Interviewer: A lone tryptophan sits among methionines at this site on the target, a MarR-type helix-turn-helix domain protein from Anaerolineaceae.

The target sequence is: MEEIRKKYFEVFEKAMGQIMQRSMRSFWQYTKEQGLSMTQMVALRHIHYNQDCNISQISEELGVTTAASSQLLDRLVQQGLIARRENPNDRRHKQLVLTERGRLILTESTVARQQWLYQLVDRLSVEEMEQIIQALELITERMKEIEPV

The starting minibinder, of 71 residues, is: RRRRPPFENVEDLDELLDFDFDFDGVTSERDRRIFAAVPGVFLYLMSDGPDEELTRARRAAFRTLRDLAAE

In silico complex, binder last:
């Protein structure tokens, strides 16, 4: 009993760590291929989900000075990923919005995190895929029984 | 209360986030702290929509990275 529990935890921790590492590597490789940095991706995502976003909010979210945020935002505008839009209800600040290209970057980055899965599946037999599916379905079903209150 | 100074330039933050994802040889306390912080940023970035818990985790990760930069 103790030996199987120990082996289970060791295998599970190793597998989860490798999955996380590969997902992060796939996402990172995509951002490098686009000529983007991680802070640029955080800024794009924040602007996408926060419609009244301004430079002060970006500075707070990134933990950088306002001067650093201004330089980052100007670069994103120059790359065609964001735009400044007039806000008729706030004369002091323009709104930051994603362009079509900026939205595409976010969509593609989400898919990129799974690229390693497609490479892995080409190396699995049908029987191996079935075993993995059964194990994953068991785990997700049992996780419902430990949901916090 | 300890307040973390903001990064004066984005490149200092990006250097910490450009951590080598080959984690086989995590040997220093600094590497362990980066390794603990970086996944919060990636989980935030890889999620499919707004998530208050992931946003909180990403903010905590950035605070940890600022502590590391100030040392």
């Amino acid at each position: 009993m103790e030996e199987i529990r120990k082996k289970y935890f060791e295998v599970f921790e190793k597998a989860m760590g490798q999955i996380m590492q590969r997902s992060m590597r796939s996402f990172w490789q995509y951002t490098k291929e686009q000529g983007l940095s991680m802070t640029q991706m955080v800024a794009l995502r924040h602007i996408h989900y926060n419609q009244d976003c301004n430079i002060s909010q970006i500075s707070e979210e990134l933990g950088v000075t306002t001067a650093a945020s201004s330089q980052l935002l100007d670069r994103l505008v120059q790359q065609g990923l964001i735009a400044r839009r007039e806000n008729p209800n706030d004369r002091r600040h323009k709104q930051l919005v994603l362009t079509e290209r900026g939205r595409l970057i976010l969509t593609e980055s989400t898919v990129a995190r799974q690229q390693w899965l497609y490479q892995l599946v080409d190396r699995l037999s049908v029987e191996e895929m079935e075993q993995i599916i059964q194990a994953l379905e068991l785990i997700t079903e049992r996780m419902k029984e430990i949901e916090p209150v | 209360r300890r307040r973390r100074p903001p990064f004066e330039n984005v490149e200092d933050l990006d250097e910490l986030l450009d951590f080598d994802f080959d984690f086989d040889g995590v040997t220093s306390e600094r590497d362990r702290r980066i390794f603990a912080a970086v996944p919060g940023v990636f989980l935030y970035l890889m999620s499919d929509g707004p998530d208050e818990e992931l946003t909180r985790a990403r903010r905590a990760a950035f605070r940890t990275l600022r502590d590391l930069a100030a040392e």

What are we going on?

Designer: Every structure and binding effect here is predicted, and none is measured. Each round is compared with the parent, the best design so far.

Interviewer: Assume p.Leu17Tyr/p.Asp48Gln goes into the binder. Leu17, in its first helix, rests on target Met38, and the backbone of loop residue Asp48 hydrogen-bonds to target Tyr49. Is binding predicted to drop?

Designer: Yes, it's predicted to drop. Tyr17 keeps Met38 and adds target Trp28, but Gln48 only grazes Tyr49, and binder Met46 loses its backbone bond to target Arg113. Those losses may outweigh the added packing.

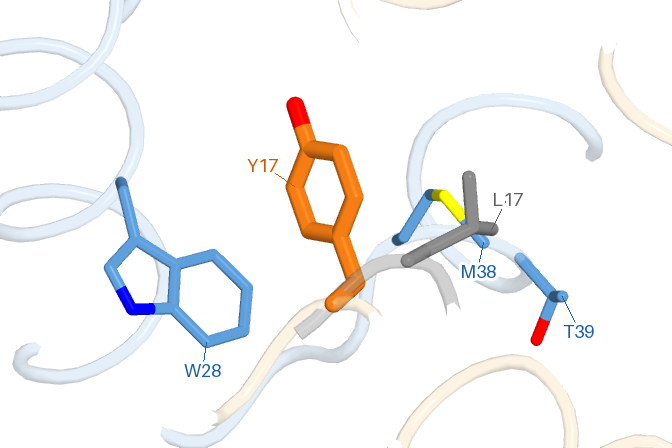
Replacement p.Leu17Tyr beside target Trp28, Met38 and Thr39, with the old side chain gray, the new one orange and target residues blue. The close-ups each come from a single predicted structure, whose polar contacts are dashed; only those that persist from model to model count as bonds in the text.

Interviewer: Binder Phe62, in the third helix, lies against target Val42 and Leu62. Gain, loss or no change from p.Phe62Leu?

Designer: A predicted loss. The leucine touches only the target's Leu62, so it is probably too small to span both hydrophobic residues.

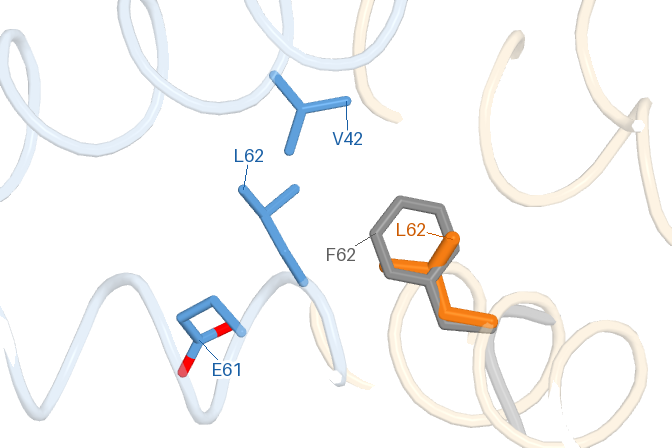
Replacement p.Phe62Leu with target Val42, Glu61 and Leu62.

Interviewer: In the binder's opening loop, Pro6 sits on target Val64 and Thr65. Does p.Pro6His tend to improve or spoil modelled binding?

Designer: It tends to improve it, and this becomes the parent. His6 merely brushes Thr65, so its own contacts don't explain the gain. Removing the rigid proline may let the binder settle differently: its Val10 now reaches target Val64, and its Phe62 reaches target Thr39.

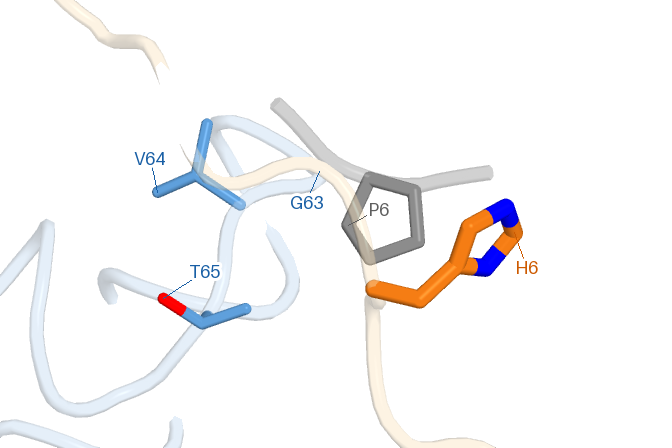
Replacement p.Pro6His with target Gly63, Val64 and Thr65.

Interviewer: Suppose we introduce p.Glu8Leu/p.Met46Tyr. Loop residue Glu8 skims target Thr65 and Ala68. Met46, in the second helix, contacts target Ser23, Phe27 and Arg113. Does predicted binding fall?

Designer: Yes, sharply. Leu8 makes little contact, and Tyr46 holds Arg113 but leaves Ser23 and Phe27. A stiff ring may fit there less well than flexible methionine, though either replacement could contribute.

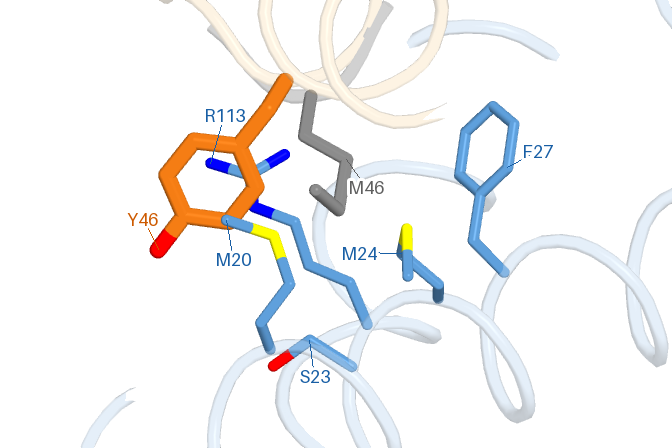
Replacement p.Met46Tyr with target Met20, Ser23, Met24, Phe27 and Arg113.

Interviewer: Take Met46 again, along with Asp48, which in this parent forms a salt bridge to target Arg113. What is the forecast for p.Met46Asp/p.Asp48Lys: gain, loss or no change?

Designer: A large loss. Asp46 takes over the salt bridge but gives up methionine's packing, while Lys48 bonds to target Tyr49 through its backbone. A charge pair seems a poor substitute for covering target Phe27, and lysine near Arg113 may add to the cost.

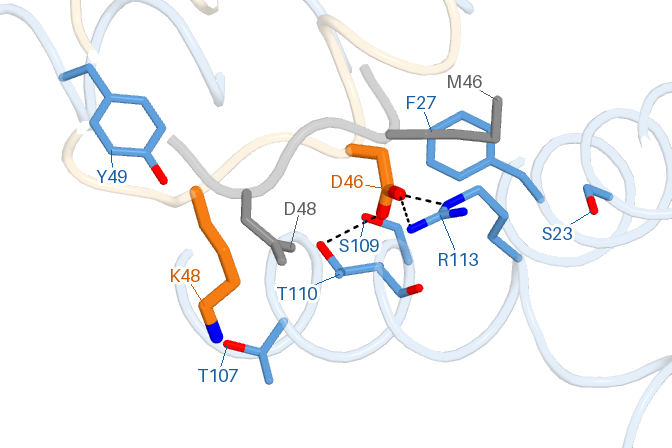
Replacements p.Met46Asp/p.Asp48Lys near target Ser23, Phe27, Tyr49 and Arg113.

Interviewer: The backbone of binder loop residue Gly49 hydrogen-bonds to target Arg45. Is p.Gly49Asn expected to help or harm binding?

Designer: It's expected to harm it. Asn49 has only glancing contact with target Arg45 and Tyr49, and binder Ser47 also loses a bond to Arg45. The loop probably needs a shape that glycine adopts more easily.

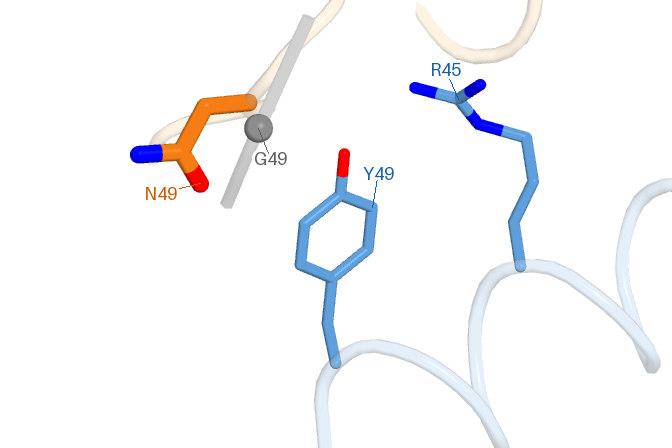
Replacement p.Gly49Asn with target Arg45 and Tyr49.

Interviewer: Next door, Pro50 leans on target Tyr49, while Glu8 is still at the fringe. With p.Glu8Met/p.Pro50Lys, would binding be predicted to drop?

Designer: Yes, it would. Lys50 still meets Tyr49, and Met8 makes a backbone bond to target Gly63, but binder Phe7 loses its own to target Thr65. Either loop may be disturbed, and I can't separate the two.

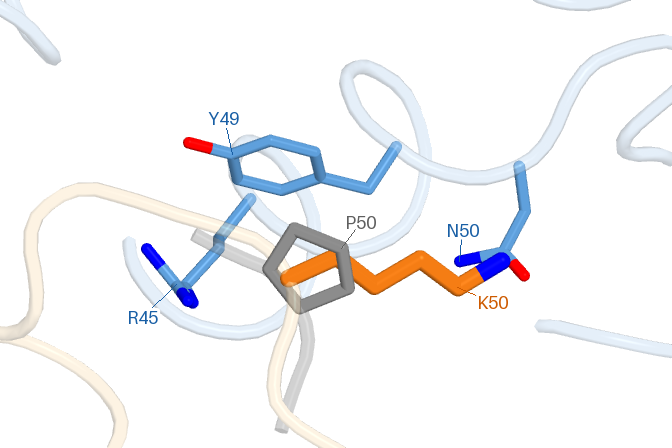
Replacement p.Pro50Lys with target Arg45, Tyr49 and Asn50.

Interviewer: In the first helix, Leu13 touches target Thr39, and Asp14 hydrogen-bonds to target Ser37, Thr39 and the backbone of Met38 and Thr39. Gain, loss or no change from p.Leu13Ala/p.Asp14Glu?

Designer: A heavy predicted loss. Ala13 hardly reaches Thr39, and Glu14 keeps only the Ser37 hydrogen bond. Aspartate is well suited to capping the start of a helix, and an extra carbon likely spoils that geometry. The lost leucine packing may matter too.

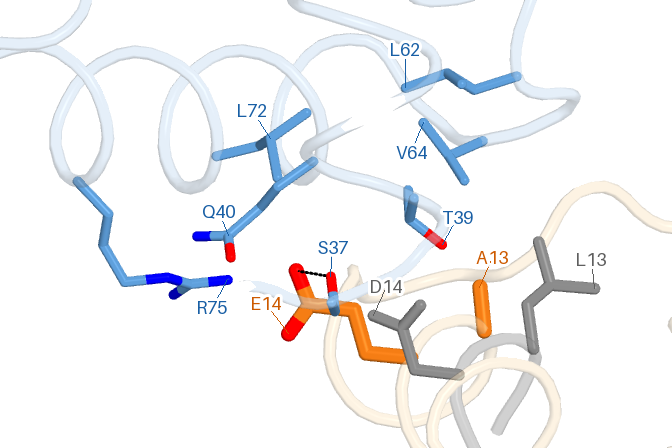
Replacements p.Leu13Ala/p.Asp14Glu near target Ser37, Thr39 and Gln40.

Interviewer: Binder Tyr44, in the second helix, lies on target Val42 and Arg45. Both it and Ser47, in the following loop, hydrogen-bond to Arg45. Does p.Tyr44Val/p.Ser47Tyr improve or spoil predicted binding?

Designer: It spoils it badly. Val44 has no lasting target contact, and Tyr47 scarcely meets Arg45. Together they remove much of the cradle around that arginine, which is the likely cause.

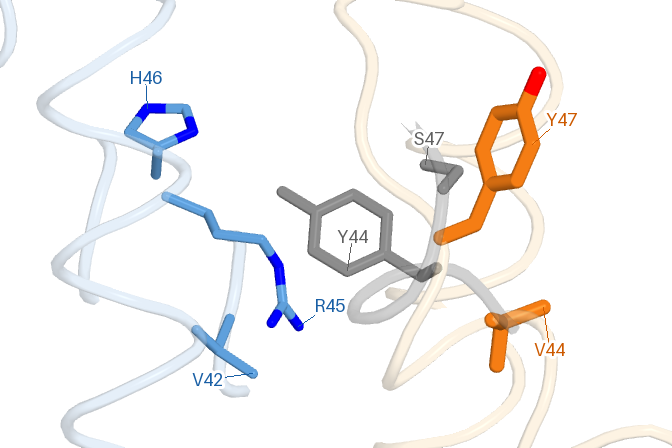
Replacements p.Tyr44Val/p.Ser47Tyr with target Val42, Arg45 and His46.

Interviewer: Thr55, in the third helix, just brushes target Glu61. Assume p.Thr55Asp. Is binding predicted to weaken?

Designer: Yes, it's predicted to weaken. Asp55 puts a negative charge close to Glu61, and the two probably repel. Even a marginal position has to suit the local charge.

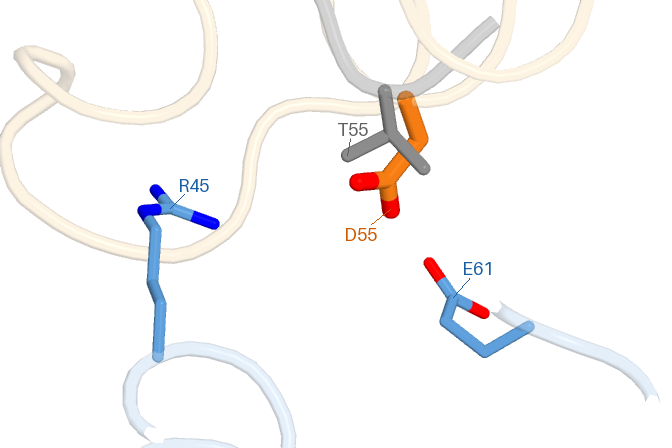
Replacement p.Thr55Asp with target Arg45 and Glu61.

Interviewer: One turn along, Arg58 lies against target Val42 and Glu61, with both a salt bridge to Glu61 and a hydrogen bond to its backbone. Gain, loss or no change from p.Arg58Tyr?

Designer: A large computed loss. Tyr58 touches both residues and hydrogen-bonds to Glu61, but cannot pair with its charge. Binder Tyr44 and Phe62 also come off Val42, so the ring may displace its neighbours.

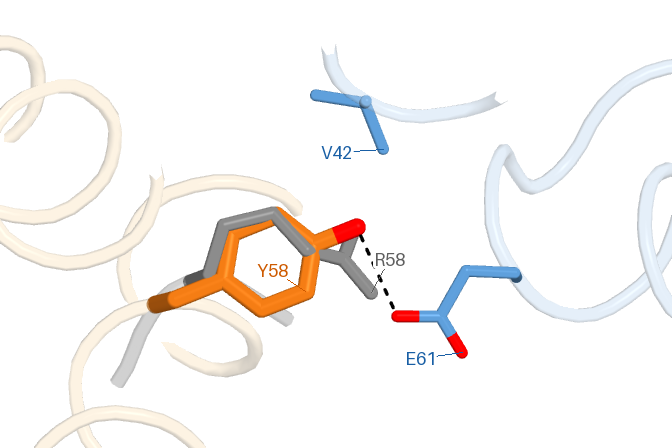
Replacement p.Arg58Tyr with target Val42 and Glu61.

Interviewer: Loop residue Phe7 covers target Val64 and bonds backbone to backbone with Thr65, while Tyr44 sits on target Val42 and Arg45. Would p.Phe7His/p.Tyr44Phe tend to help or hurt?

Designer: It tends to hurt predicted binding. His7 makes backbone bonds to target Gly63 and Thr65 but leaves Val64, and Phe44 keeps Arg45 but leaves Val42. Uncovering either valine could be responsible.

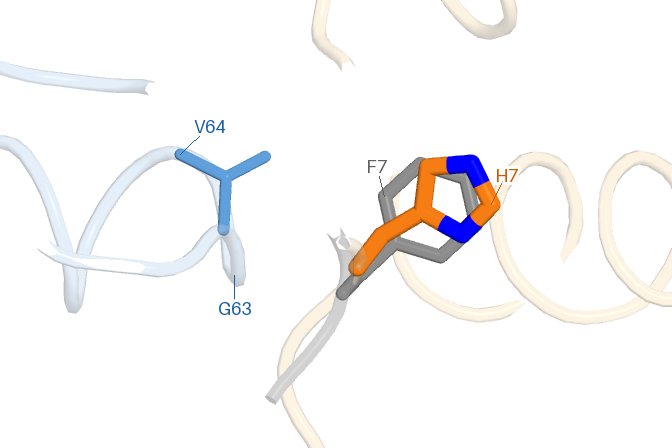
Replacement p.Phe7His with target Gly63 and Val64.

Interviewer: Phe21, in the loop after the first helix, nestles against target Met24, Arg25 and Trp28, with backbone bonds to Gln21 and Arg25. If p.Phe21Trp goes in, does modelled binding drop?

Designer: Yes, it drops. The new tryptophan retains only target Met24 and the Gln21 bond. The larger ring apparently cannot sit where phenylalanine does.

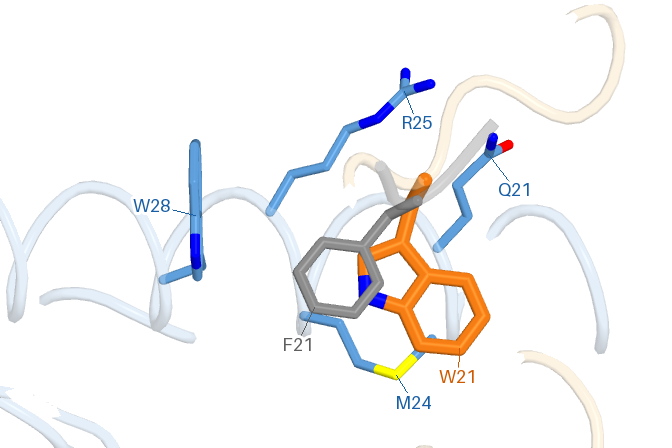
Replacement p.Phe21Trp with target Gln21, Met24, Arg25 and Trp28.

Interviewer: Arg66, in the third helix, touches target Gly63 and bonds to the backbone of target Leu62. Met46 still spans target Ser23, Phe27 and Arg113. Gain, loss or no change from p.Met46Tyr/p.Arg66Ala?

Designer: A predicted loss. Ala66 falls out of contact, and Tyr46 touches only Arg113. Neither is isolated, but tyrosine again abandons Phe27, which strengthens the case for methionine.

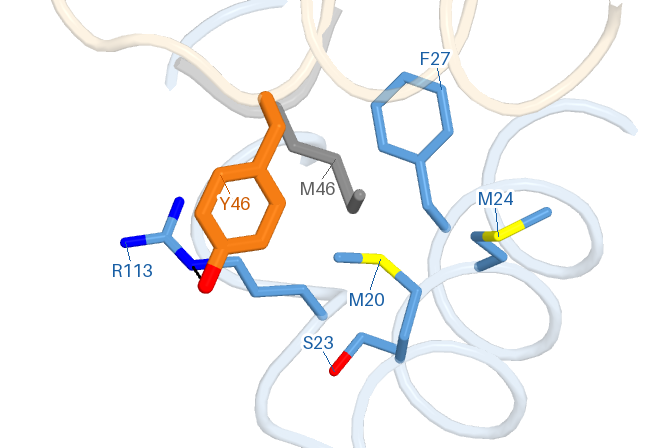
Replacement p.Met46Tyr with target Met20, Ser23, Met24, Phe27 and Arg113.

Interviewer: Binder Glu11, in the first helix, forms a salt bridge with target Arg75, as does Arg59, in the third, with target Glu61. Does p.Glu11Ala/p.Arg59His improve or spoil predicted binding?

Designer: It seems to do neither, so the parent stays. Ala11 loses contact, while His59 rests on Glu61 and hydrogen-bonds to it. These bridges look dispensable, perhaps because Arg58 still pairs with Glu61.

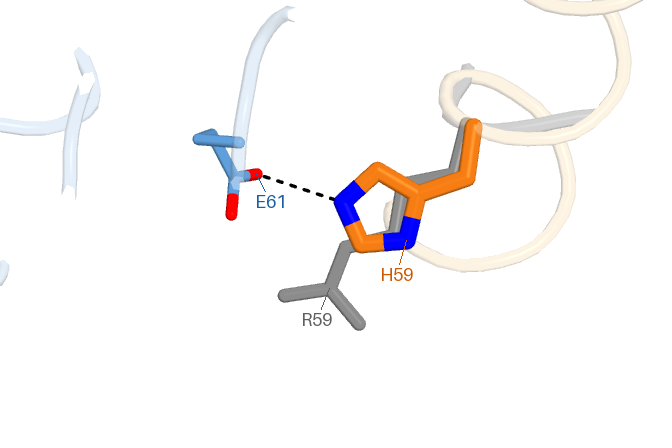
Replacement p.Arg59His with target Glu61.

Interviewer: Back to Leu17, resting on target Met38. Assume p.Leu17Glu alone. Is binding predicted to fall?

Designer: Yes, steeply. Glu17 touches target Ser37 and bonds to the Met38 backbone, while binder Asp14 loses its bond there. The two acids may compete, and the methionine loses a hydrophobic partner.

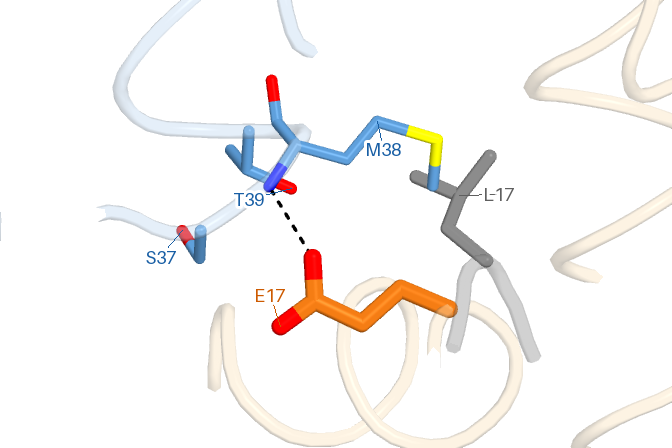
Replacement p.Leu17Glu with target Ser37, Met38 and Thr39.

Interviewer: In the second helix, Pro39 has no persistent target contact, and Phe42 lies among target Met24, Phe27, Trp28 and Met38. Gain, loss or no change from p.Pro39Val/p.Phe42Tyr?

Designer: A predicted gain, and both pass into the new parent. Val39 reaches target Met20 and Met24, while Tyr42 keeps its predecessor's partners except Met38. Binder Val38 also meets Trp28. Fuller coverage of this hydrophobic face is a plausible reason, but neither replacement can claim the credit alone.

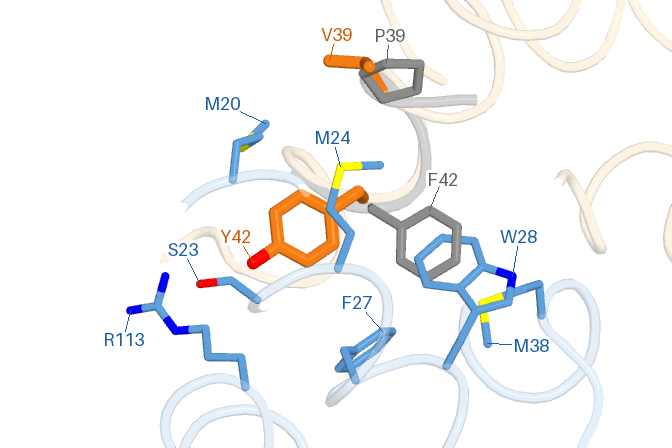
Replacements p.Pro39Val/p.Phe42Tyr with target Met20, Met24, Phe27, Trp28 and Met38.

Interviewer: Loop residue Asp22 skims target Gln21 and Arg25, and Arg66 still contacts target Leu62 and Gly63. Is p.Asp22Gln/p.Arg66Met expected to improve or spoil binding?

Designer: Neither, it seems, and the parent stands. Gln22 settles against Arg25, and Met66 keeps Gly63 without the bond to Leu62. Both positions may be tolerant, or their effects may cancel.

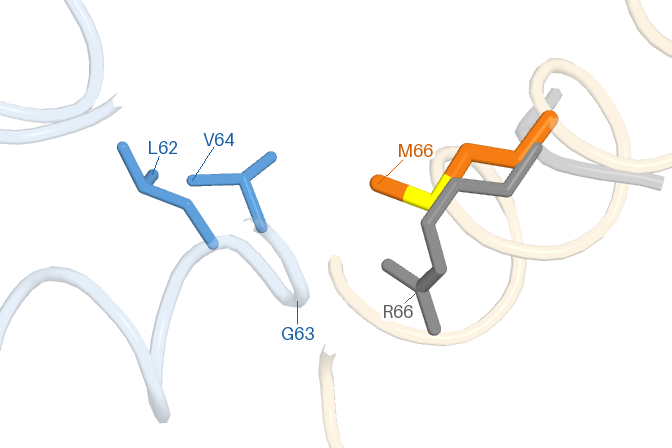
Replacement p.Arg66Met with target Leu62, Gly63 and Val64.

Interviewer: Which design comes out best overall?

Designer: The one carrying p.Pro6His/p.Pro39Val/p.Phe42Tyr. It is predicted to bind far better than the starting design, and its interface is modelled with confidence.

Its sequence is: RRRRPHFENVEDLDELLDFDFDFDGVTSERDRRIFAAVVGVYLYLMSDGPDEELTRARRAAFRTLRDLAAE

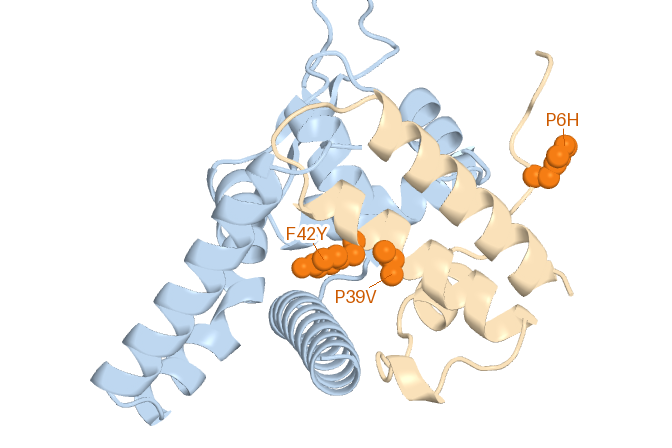
The final complex, with the target pale blue, the binder pale orange and side chains that differ from the start as orange spheres.

Interviewer: So what does this target want from a binder?

Designer: The predictions favor well-fitted hydrophobic cover over the target's Met20, Met24, Phe27, Trp28 and Met38. The binder supplies it with Leu17, Phe21, the Val39 and Tyr42 pair, Leu45 and flexible Met46. Its Phe62 spans target Val42 and Leu62, while Phe7 and Val10 cover target Val64, with histidine preferred to proline at nearby position 6.

They also favor three polar anchors. One is short, acidic Asp14 at target Ser37 to Thr39, with Leu13 alongside. Another is Tyr44, Ser47 and Gly49 around target Arg45. The third is positively charged Arg58 against target Glu61. Binder positions 11, 22, 59 and 66 appear more forgiving.

They disfavor acids at binder positions 17 and 55, a larger ring at 21, leucine at 62, tyrosine at 58, asparagine at 49, and probably tyrosine or aspartate at 46. In these models, a new hydrogen bond or salt bridge seldom makes up for lost hydrophobic packing.